Biochemist: A phenylalanine juts from a helix at this site, amid lysines and arginines. The target is small ribosomal subunit protein bS20 from Synechococcus sp.: MANNKSSKKRVEIGERNRLQNKAYKSALRTLMKRCFTACSAYIEAPGDEAKTTLTTSLNAAFSKIDKAVKRGVMHRNAGAHQKSRLSIAVKRAIEPSVS

Our starting minibinder has 94 residues: DEKEVKKYENMIEAGAGNIGDLVDFIDYFVDDSPEEQLAVKIAKELVKKGIKITKEVKRFLAEMMLAIDKNEFKDKKVQKKYLKRFKKILKKNQ

The predicted pose of the binder on its target:
Amino acid sequence: MANNKSSKKRVEIGERNRLQNKAYKSALRTLMKRCFTACSAYIEAPGDEAKTTLTTSLNAAFSKIDKAVKRGVMHRNAGAHQKSRLSIAVKRAIEPSVS
Amino acid sequence: DEKEVKKYENMIEAGAGNIGDLVDFIDYFVDDSPEEQLAVKIAKELVKKGIKITKEVKRFLAEMMLAIDKNEFKDKKVQKKYLKRFKKILKKNQ
């Protein structure tokens, strides 16, 4: 716990920054988890509705990654890499490689 | 619980089919606490040692991710259990 006013002030400022970054990470985590959950659902029960859910989830995650790159939270190269990995994950769920 | 573990196994299959993607995949599911960052360290070690995501490894990862989702992974007893299982995986795959 904080031992004096100076330490308490630094804790309050650091806590605000941590909460803002945590909120962003939490939002991205939710969209990523939704996308991977849709992948699992498609694997268990393939169909047009499951495919639409996957596509919608993928697009939402792409939009969030783009915003993260624009805000500087995520490097441009990291954003492109994550989009590629999401695309591959969705493709793997819909069209599992023949092995 | 078996249905939940299967859910995570499918997610790993789709999102970390290439072992090189495992660290980034796991990192989306953990917070910044030292406790949950243990999962990232485990993933990094699996990648570093070139351990394949066999059925056993996938099950281990899925159960670990479920424990994280249930907020159980921060318990030191749970971490010790997963570290013990991890060490067995390393020994078996060397």
């Amino acid at each position: 716990m904080a031992n004096n006013k100076s330490s308490k002030k630094r804790v309050e400022i650091g806590e605000r920054n941590r909460l803002q970054n945590k909120a962003y990470k939490s939002a991205l985590r939710t969209l990523m988890k939704r996308c991977f959950t849709a992948c699992s659902a498609y694997i268990e029960a393939p169909g047009d509705e499951a495919k639409t859910t996957l596509t919608t989830s993928l697009n939402a995650a792409f939009s969030k990654i783009d915003k993260a790159v624009k805000r500087g939270v995520m490097h441009r190269n990291a954003g492109a890499h994550q989009k590629s990995r999401l695309s591959i994950a969705v493709k793997r769920a819909i069209e599992p490689s023949v092995s | 619980d078996e249905k939940e573990v299967k859910k995570y196994e499918n997610m790993i299959e789709a999102g970390a089919g290439n072992i090189g993607d495992l660290v980034d995949f796991i990192d989306y599911f953990v917070d910044d606490s030292p406790e949950e960052q243990l999962a990232v360290k485990i993933a990094k070690e699996l990648v570093k040692k070139g351990i394949k995501i066999t059925k056993e490894v996938k099950r281990f990862l899925a159960e670990m991710m479920l424990a994280i989702d249930k907020n159980e992974f921060k318990d030191k007893k749970v971490q010790k259990k997963y570290l013990k299982r991890f060490k067995k995986i390393l020994k078996k795959n060397q």

Structural biologist: Every structure and effect we discuss is predicted, with no measurements behind it. Each round makes swaps in the binder and is compared with the baseline, the best design so far.

Biochemist: Take M11D/G17Q. M11, in helix 1, rests on that phenylalanine, target F36, and loop residue G17 grazes target R92. Real talk, is this bad news for binding?

Structural biologist: Yes, predicted binding suffers badly, and no reliable bound position emerges. Putting a charge against an aromatic ring is a likely cost, though G17Q may contribute.

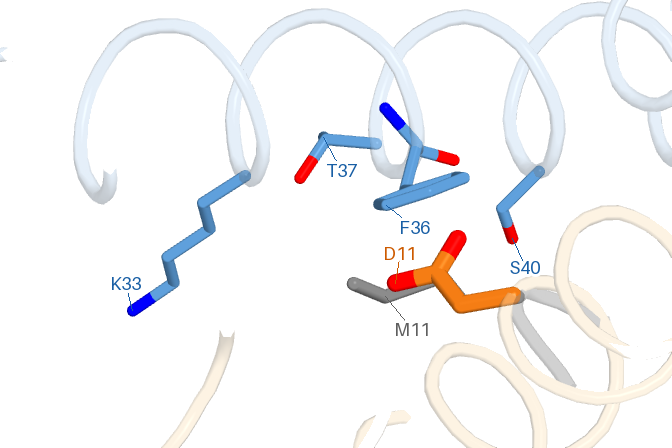
M11D overlaid on the earlier pose near target F36 and T37, with the old side chain gray, the new one orange and target residues blue. Dashes in these pictures mark polar contacts in a single prediction; only those that persist from model to model count as bonds in the text.

Biochemist: N10, in helix 1, hydrogen-bonds to target S40 and E44 and touches I43. F29, in helix 2, lies against target K33 and F36. Is N10D/F29L worth pursuing?

Structural biologist: No, it's predicted to bind far worse, with no dependable placement. Aspartate lacks asparagine's hydrogen-bond donor and may repel target E44, while leucine gives up an aromatic face.

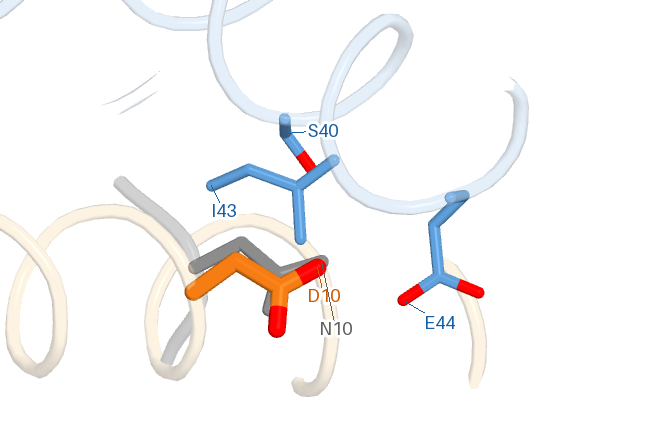
N10D overlaid on the earlier pose, beside target S40, I43 and E44.

Biochemist: Would M11L/G15W/G17D hurt how the binder sticks? Besides M11 and G17, it changes helix 1's G15, which skims target F36 and A89.

Structural biologist: Yes, it's predicted to hurt severely, leaving the docking uncertain. Tryptophan may not fit where glycine sits, but the three swaps can't be separated.

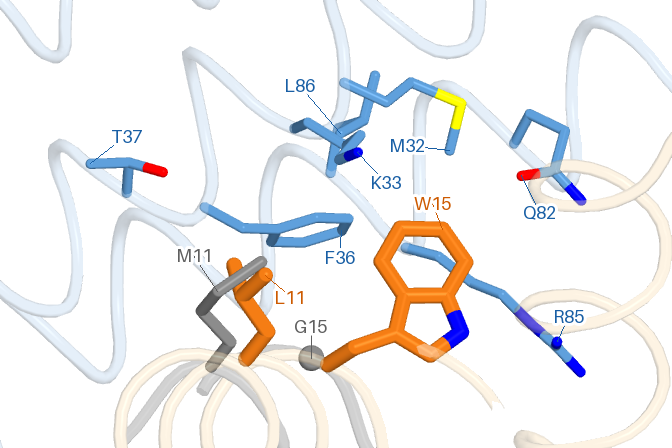
G15W and M11L, with target M32, F36 and R85.

Biochemist: N10F/A14L/V30D changes N10 again, plus helix 1's A14, nestled against target C39 and A89, and loop residue V30, which brushes target R29. Bad news?

Structural biologist: Yes, modelled binding drops sharply, without a credible complex. Phenylalanine can't make N10's side-chain hydrogen bonds, and leucine may crowd alanine's niche.

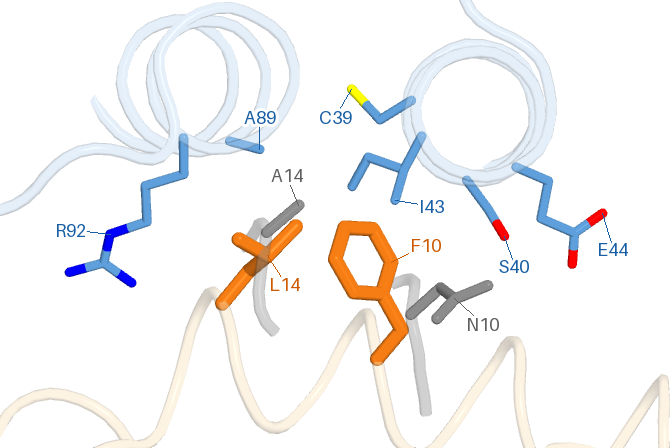
A14L and N10F, with target C39, S40, E44 and A89.

Biochemist: Is A14L/F29I worth pursuing? It alters that same niche and the binder's ring against target K33 and F36.

Structural biologist: No, expected binding is far worse, and the binder finds no clear seat. Leucine may be too long at position 14, or position 29 may need its ring.

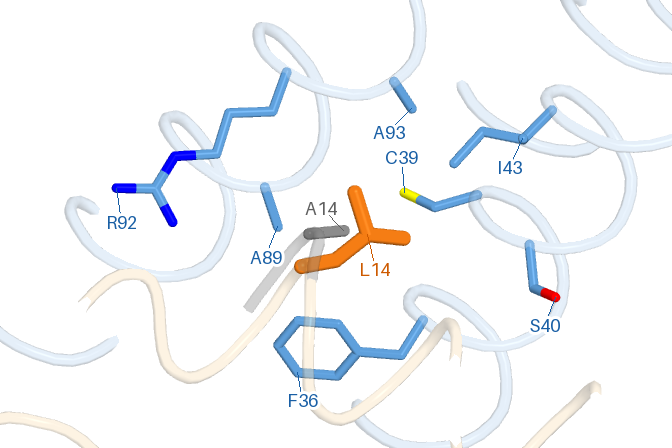
A14L among target F36, C39, A89 and A93.

Biochemist: Would D21Y/F29E hurt? D21, in helix 2, forms a salt bridge with target R85, and F29 still covers target K33 and F36.

Structural biologist: Yes, it should hurt greatly, and no trustworthy arrangement appears. Tyrosine removes the bridging charge, and glutamate probably suits target F36 poorly. The starting design remains our baseline.

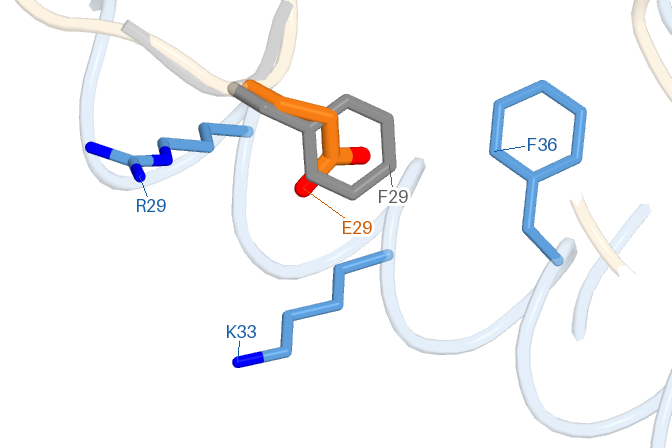
F29E overlaid on the earlier pose, near target R29, K33 and F36.

Biochemist: Now A14V/Y28Q. A14 meets target C39 and A89, while helix 2's Y28 leans on target M32 and hydrogen-bonds to Q82. Is that bad news for binding?

Structural biologist: No, good news: predicted binding rises, and both swaps enter the baseline. V14 contacts target A89, R92 and A93, with a backbone hydrogen bond to R92. Q28 keeps target M32 but loses the Q82 bond. Elsewhere, binder V30 gains a backbone hydrogen bond with target R29, and binder D21 loses its salt bridge. Valine plausibly fills the niche better, though either swap could be responsible.

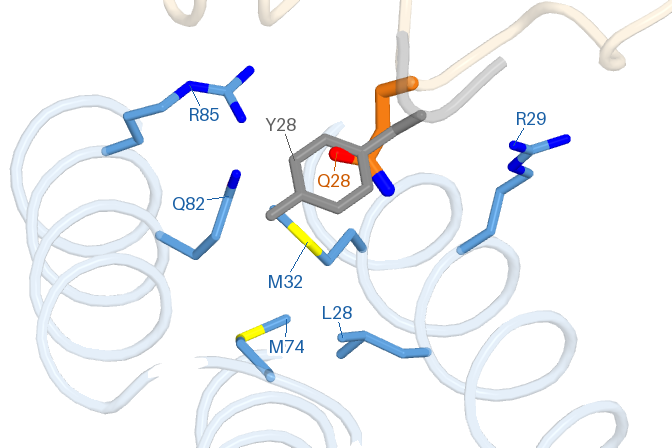
Y28Q, with target M32, Q82 and R85.

Biochemist: Is N10D/F25M/D27E worth pursuing? N10 bonds to target S40 and E44. In helix 2, F25 presses against target F36, and D27 just reaches target R29.

Structural biologist: No, computed binding is much worse, with the placement unresolved. Losing the amide donor or the ring-to-ring contact could explain it.

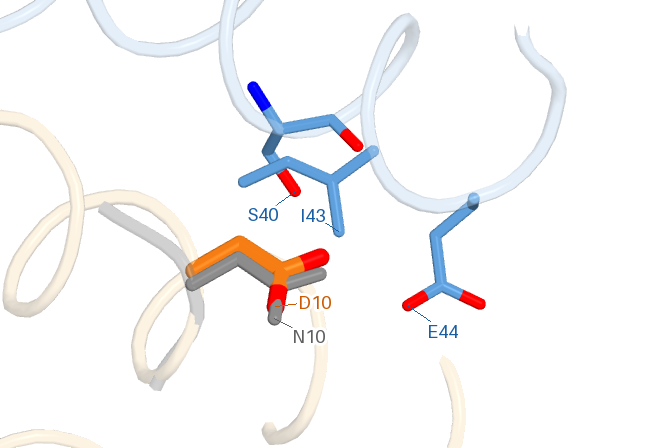
N10D overlaid on the earlier pose, facing target S40, I43 and E44.

Biochemist: Would V14I/D21L/F25W hurt? V14 sits against target A89, R92 and A93, D21 now grazes target H81, and F25 meets target F36.

Structural biologist: Yes, it's predicted to hurt a lot, and no convincing complex forms. Enlarging two interface side chains together may overfill the space.

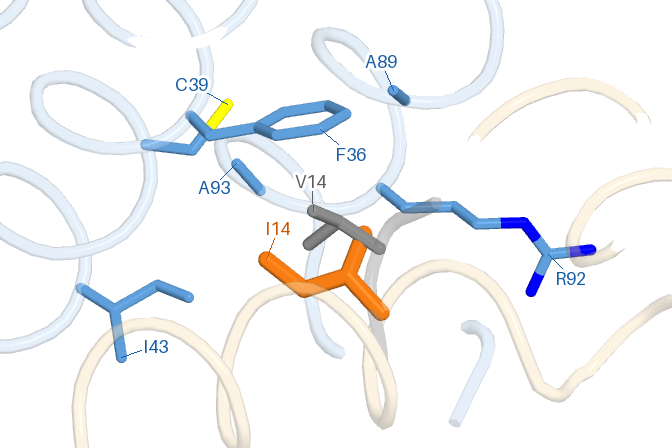
V14I among target F36, A89, R92 and A93.

Biochemist: Consider K6I/D27E/V30Y. Helix 1's K6 now only skims target S40 and E44. D27 brushes target R29, and V30 has its backbone bond to that arginine. Real talk, bad news?

Structural biologist: No, predicted binding improves, and all three join the baseline. I6 keeps the same faint contacts, E27 has no steady partner, and Y30 grazes target K33. Binder V14 gains contact with target F36, and binder F29 with target M32, while binder K7 loses its backbone bond to target S40. The swapped residues' own contacts don't explain the gain; the binder may settle a little differently.

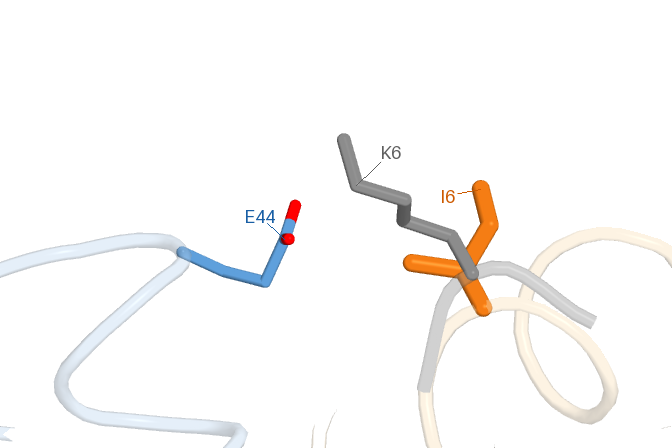
K6I near target E44.

Biochemist: Is N10F/Y30R/E36R worth pursuing? N10 holds target S40 and E44, Y30 skims target K33, and the binder's E36, in helix 3, forms a salt bridge with target R29.

Structural biologist: No, it should bind far worse, and its position is uncertain. Two new arginines near a basic patch may be repelled, and N10's hydrogen-bonding group is gone too.

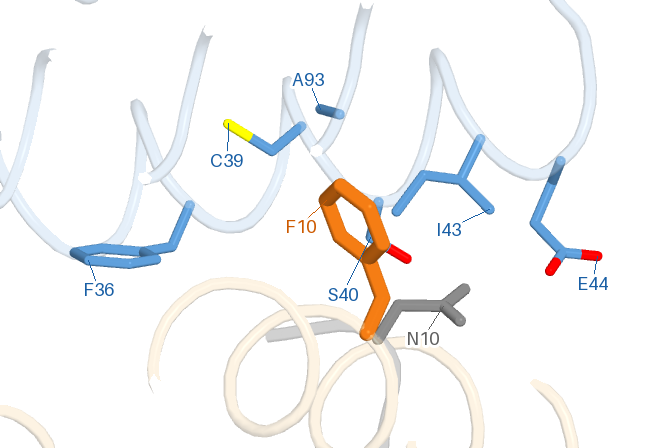
N10F overlaid on the earlier pose, near target S40, I43 and E44.

Biochemist: Would E13L/D21L/F25W hurt? Helix 1's E13 lightly touches target R92, D21 brushes target R85 and R92, and F25 rests on target F36.

Structural biologist: Yes, the predicted damage is large, with no reliable docking. Removing two acids near arginines probably weakens attraction, and tryptophan may be too bulky.

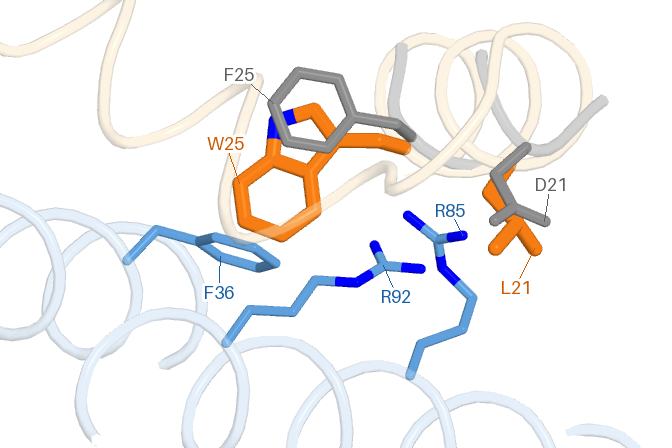
F25W and D21L overlaid on the earlier pose, with target F36, R85 and R92.

Biochemist: In N18E/D21E, loop residue N18 starts without a steady partner, and D21 only grazes target R85 and R92. Is this bad news for binding?

Structural biologist: No, good news: modelled binding rises, and the baseline takes both swaps. E21 forms a salt bridge with target R92, which E18 also brushes. Glutamate's extra reach may allow that bridge, though the added charge at position 18 could help too.

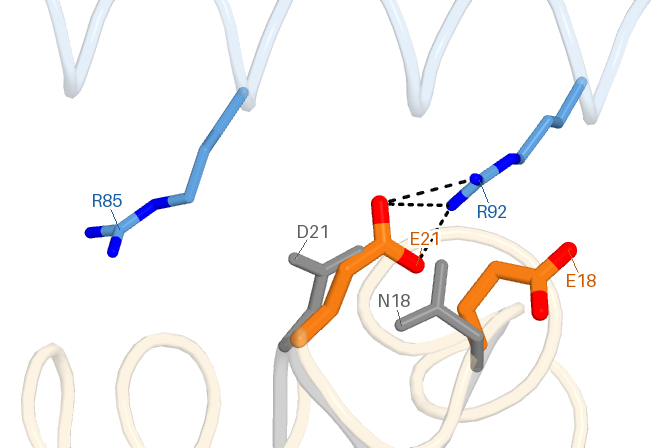
D21E and N18E, with target R85 and R92.

Biochemist: Is V14I/D24E/E36D worth pursuing? V14 touches target F36, A89, R92 and A93. Helix 2's D24 hydrogen-bonds to target H81 and forms a salt bridge with R85, while binder E36 pairs with target R29.

Structural biologist: No, it's predicted to bind worse. I14 adds target C39 and E24 keeps both partners, but D36 loses the salt bridge. Binder Q28 also loses a contact with target F36, and binder F29 its backbone bond to target R29. The shorter acid may fail to reach that arginine, or the larger side chains may shift the fit.

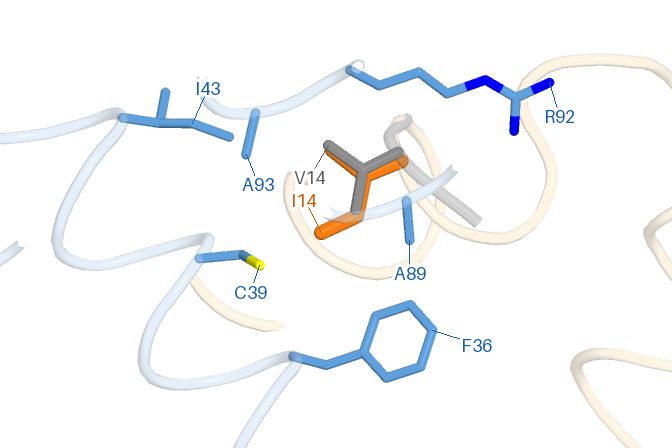
V14I beside target F36, C39, A89 and R92.

Biochemist: Would I6K/D24G hurt? I6 skims target S40 and E44, and D24 holds target H81 and R85.

Structural biologist: No, there's likely no real effect on predicted binding, so the baseline stays. G24 merely grazes target R85, while K6 settles against target E44. That contact might offset the lost bonds, or those bonds may matter less than they appear to.

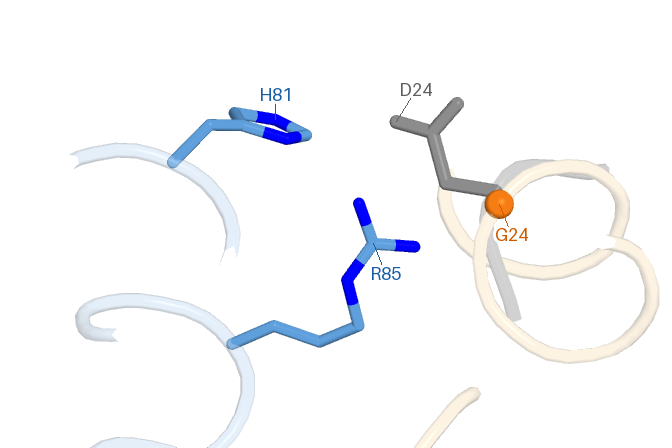
D24G, with target H81 and R85.

Biochemist: And D24G/E27D? That removes the same partner of target H81 and R85 and shortens E27, which now brushes target R29. Bad news?

Structural biologist: Yes, computed binding suffers greatly. G24 again only grazes target R85, and D27 has no stable contact. Since D24G is tolerated alongside I6K, it can't simply take the blame. Perhaps lysine compensates there, or the shorter acid matters here; the contacts don't settle it.

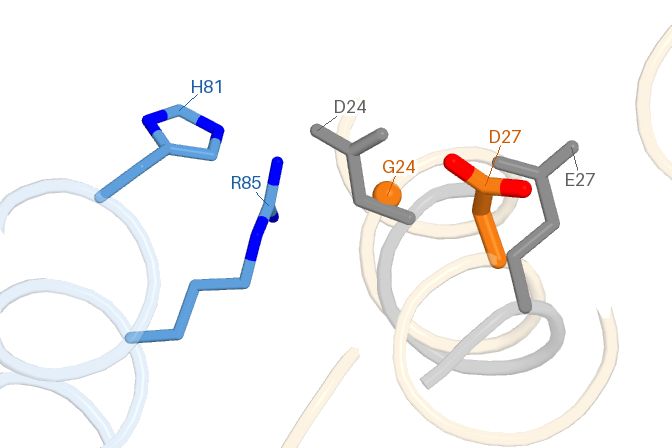
D24G and E27D, with target H81 and R85.

Biochemist: Is N10Q/Q28K worth pursuing? N10 bonds to target S40 and E44. Q28 now lies against target F36 and hydrogen-bonds to Q82 and R85.

Structural biologist: No, expected binding is far worse, without a dependable bound structure. Lysine may be repelled by target R85, and glutamine may be too long for asparagine's bonding geometry.

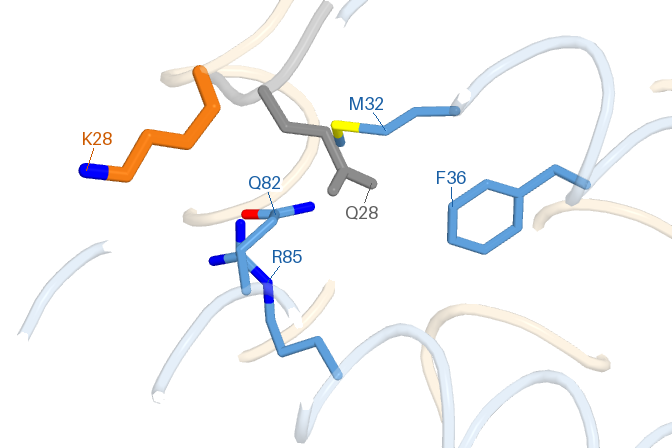
Q28K overlaid on the earlier pose, near target M32, F36, Q82 and R85.

Biochemist: Which design comes out best overall?

Structural biologist: The one carrying K6I/A14V/N18E/D21E/D27E/Y28Q/V30Y. It's predicted to bind far better than the start, with a confidently modelled interface. Its sequence is: DEKEVIKYENMIEVGAGEIGELVDFIEQFYDDSPEEQLAVKIAKELVKKGIKITKEVKRFLAEMMLAIDKNEFKDKKVQKKYLKRFKKILKKNQ

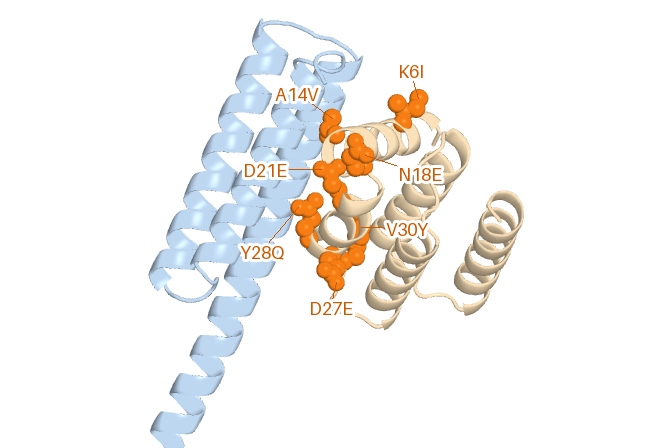
The whole final complex, with the target pale blue, the binder pale orange and side chains that differ from the start as orange spheres.

Biochemist: So what does this target want from a binder?

Structural biologist: The predictions favor a nonpolar cluster around target F36, supplied by binder M11, V14, F25 and F29. That means methionine at 11, phenylalanines at 25 and 29, and a compact branched side chain at 14. Beside them, they favor neutral amides: binder N10 for target S40 and E44, and binder Q28 for target Q82 and R85.

Around the edge, they favor acids that reach the target's basic residues. Binder E21 pairs with target R92, D24 with target R85, D31 with target K25 and R29, E36 with target R29, and D69 with target K33. Binder D31 and D69 go untested, and D24 is dispensable in one pairing.

Because every swap comes with others, the warnings are inferences. On the binder, the predictions argue against replacing N10, putting charge at 11 or 29, adding bulk at 15 or 25, going larger than valine at 14, and pointing positive side chains at the target's arginines.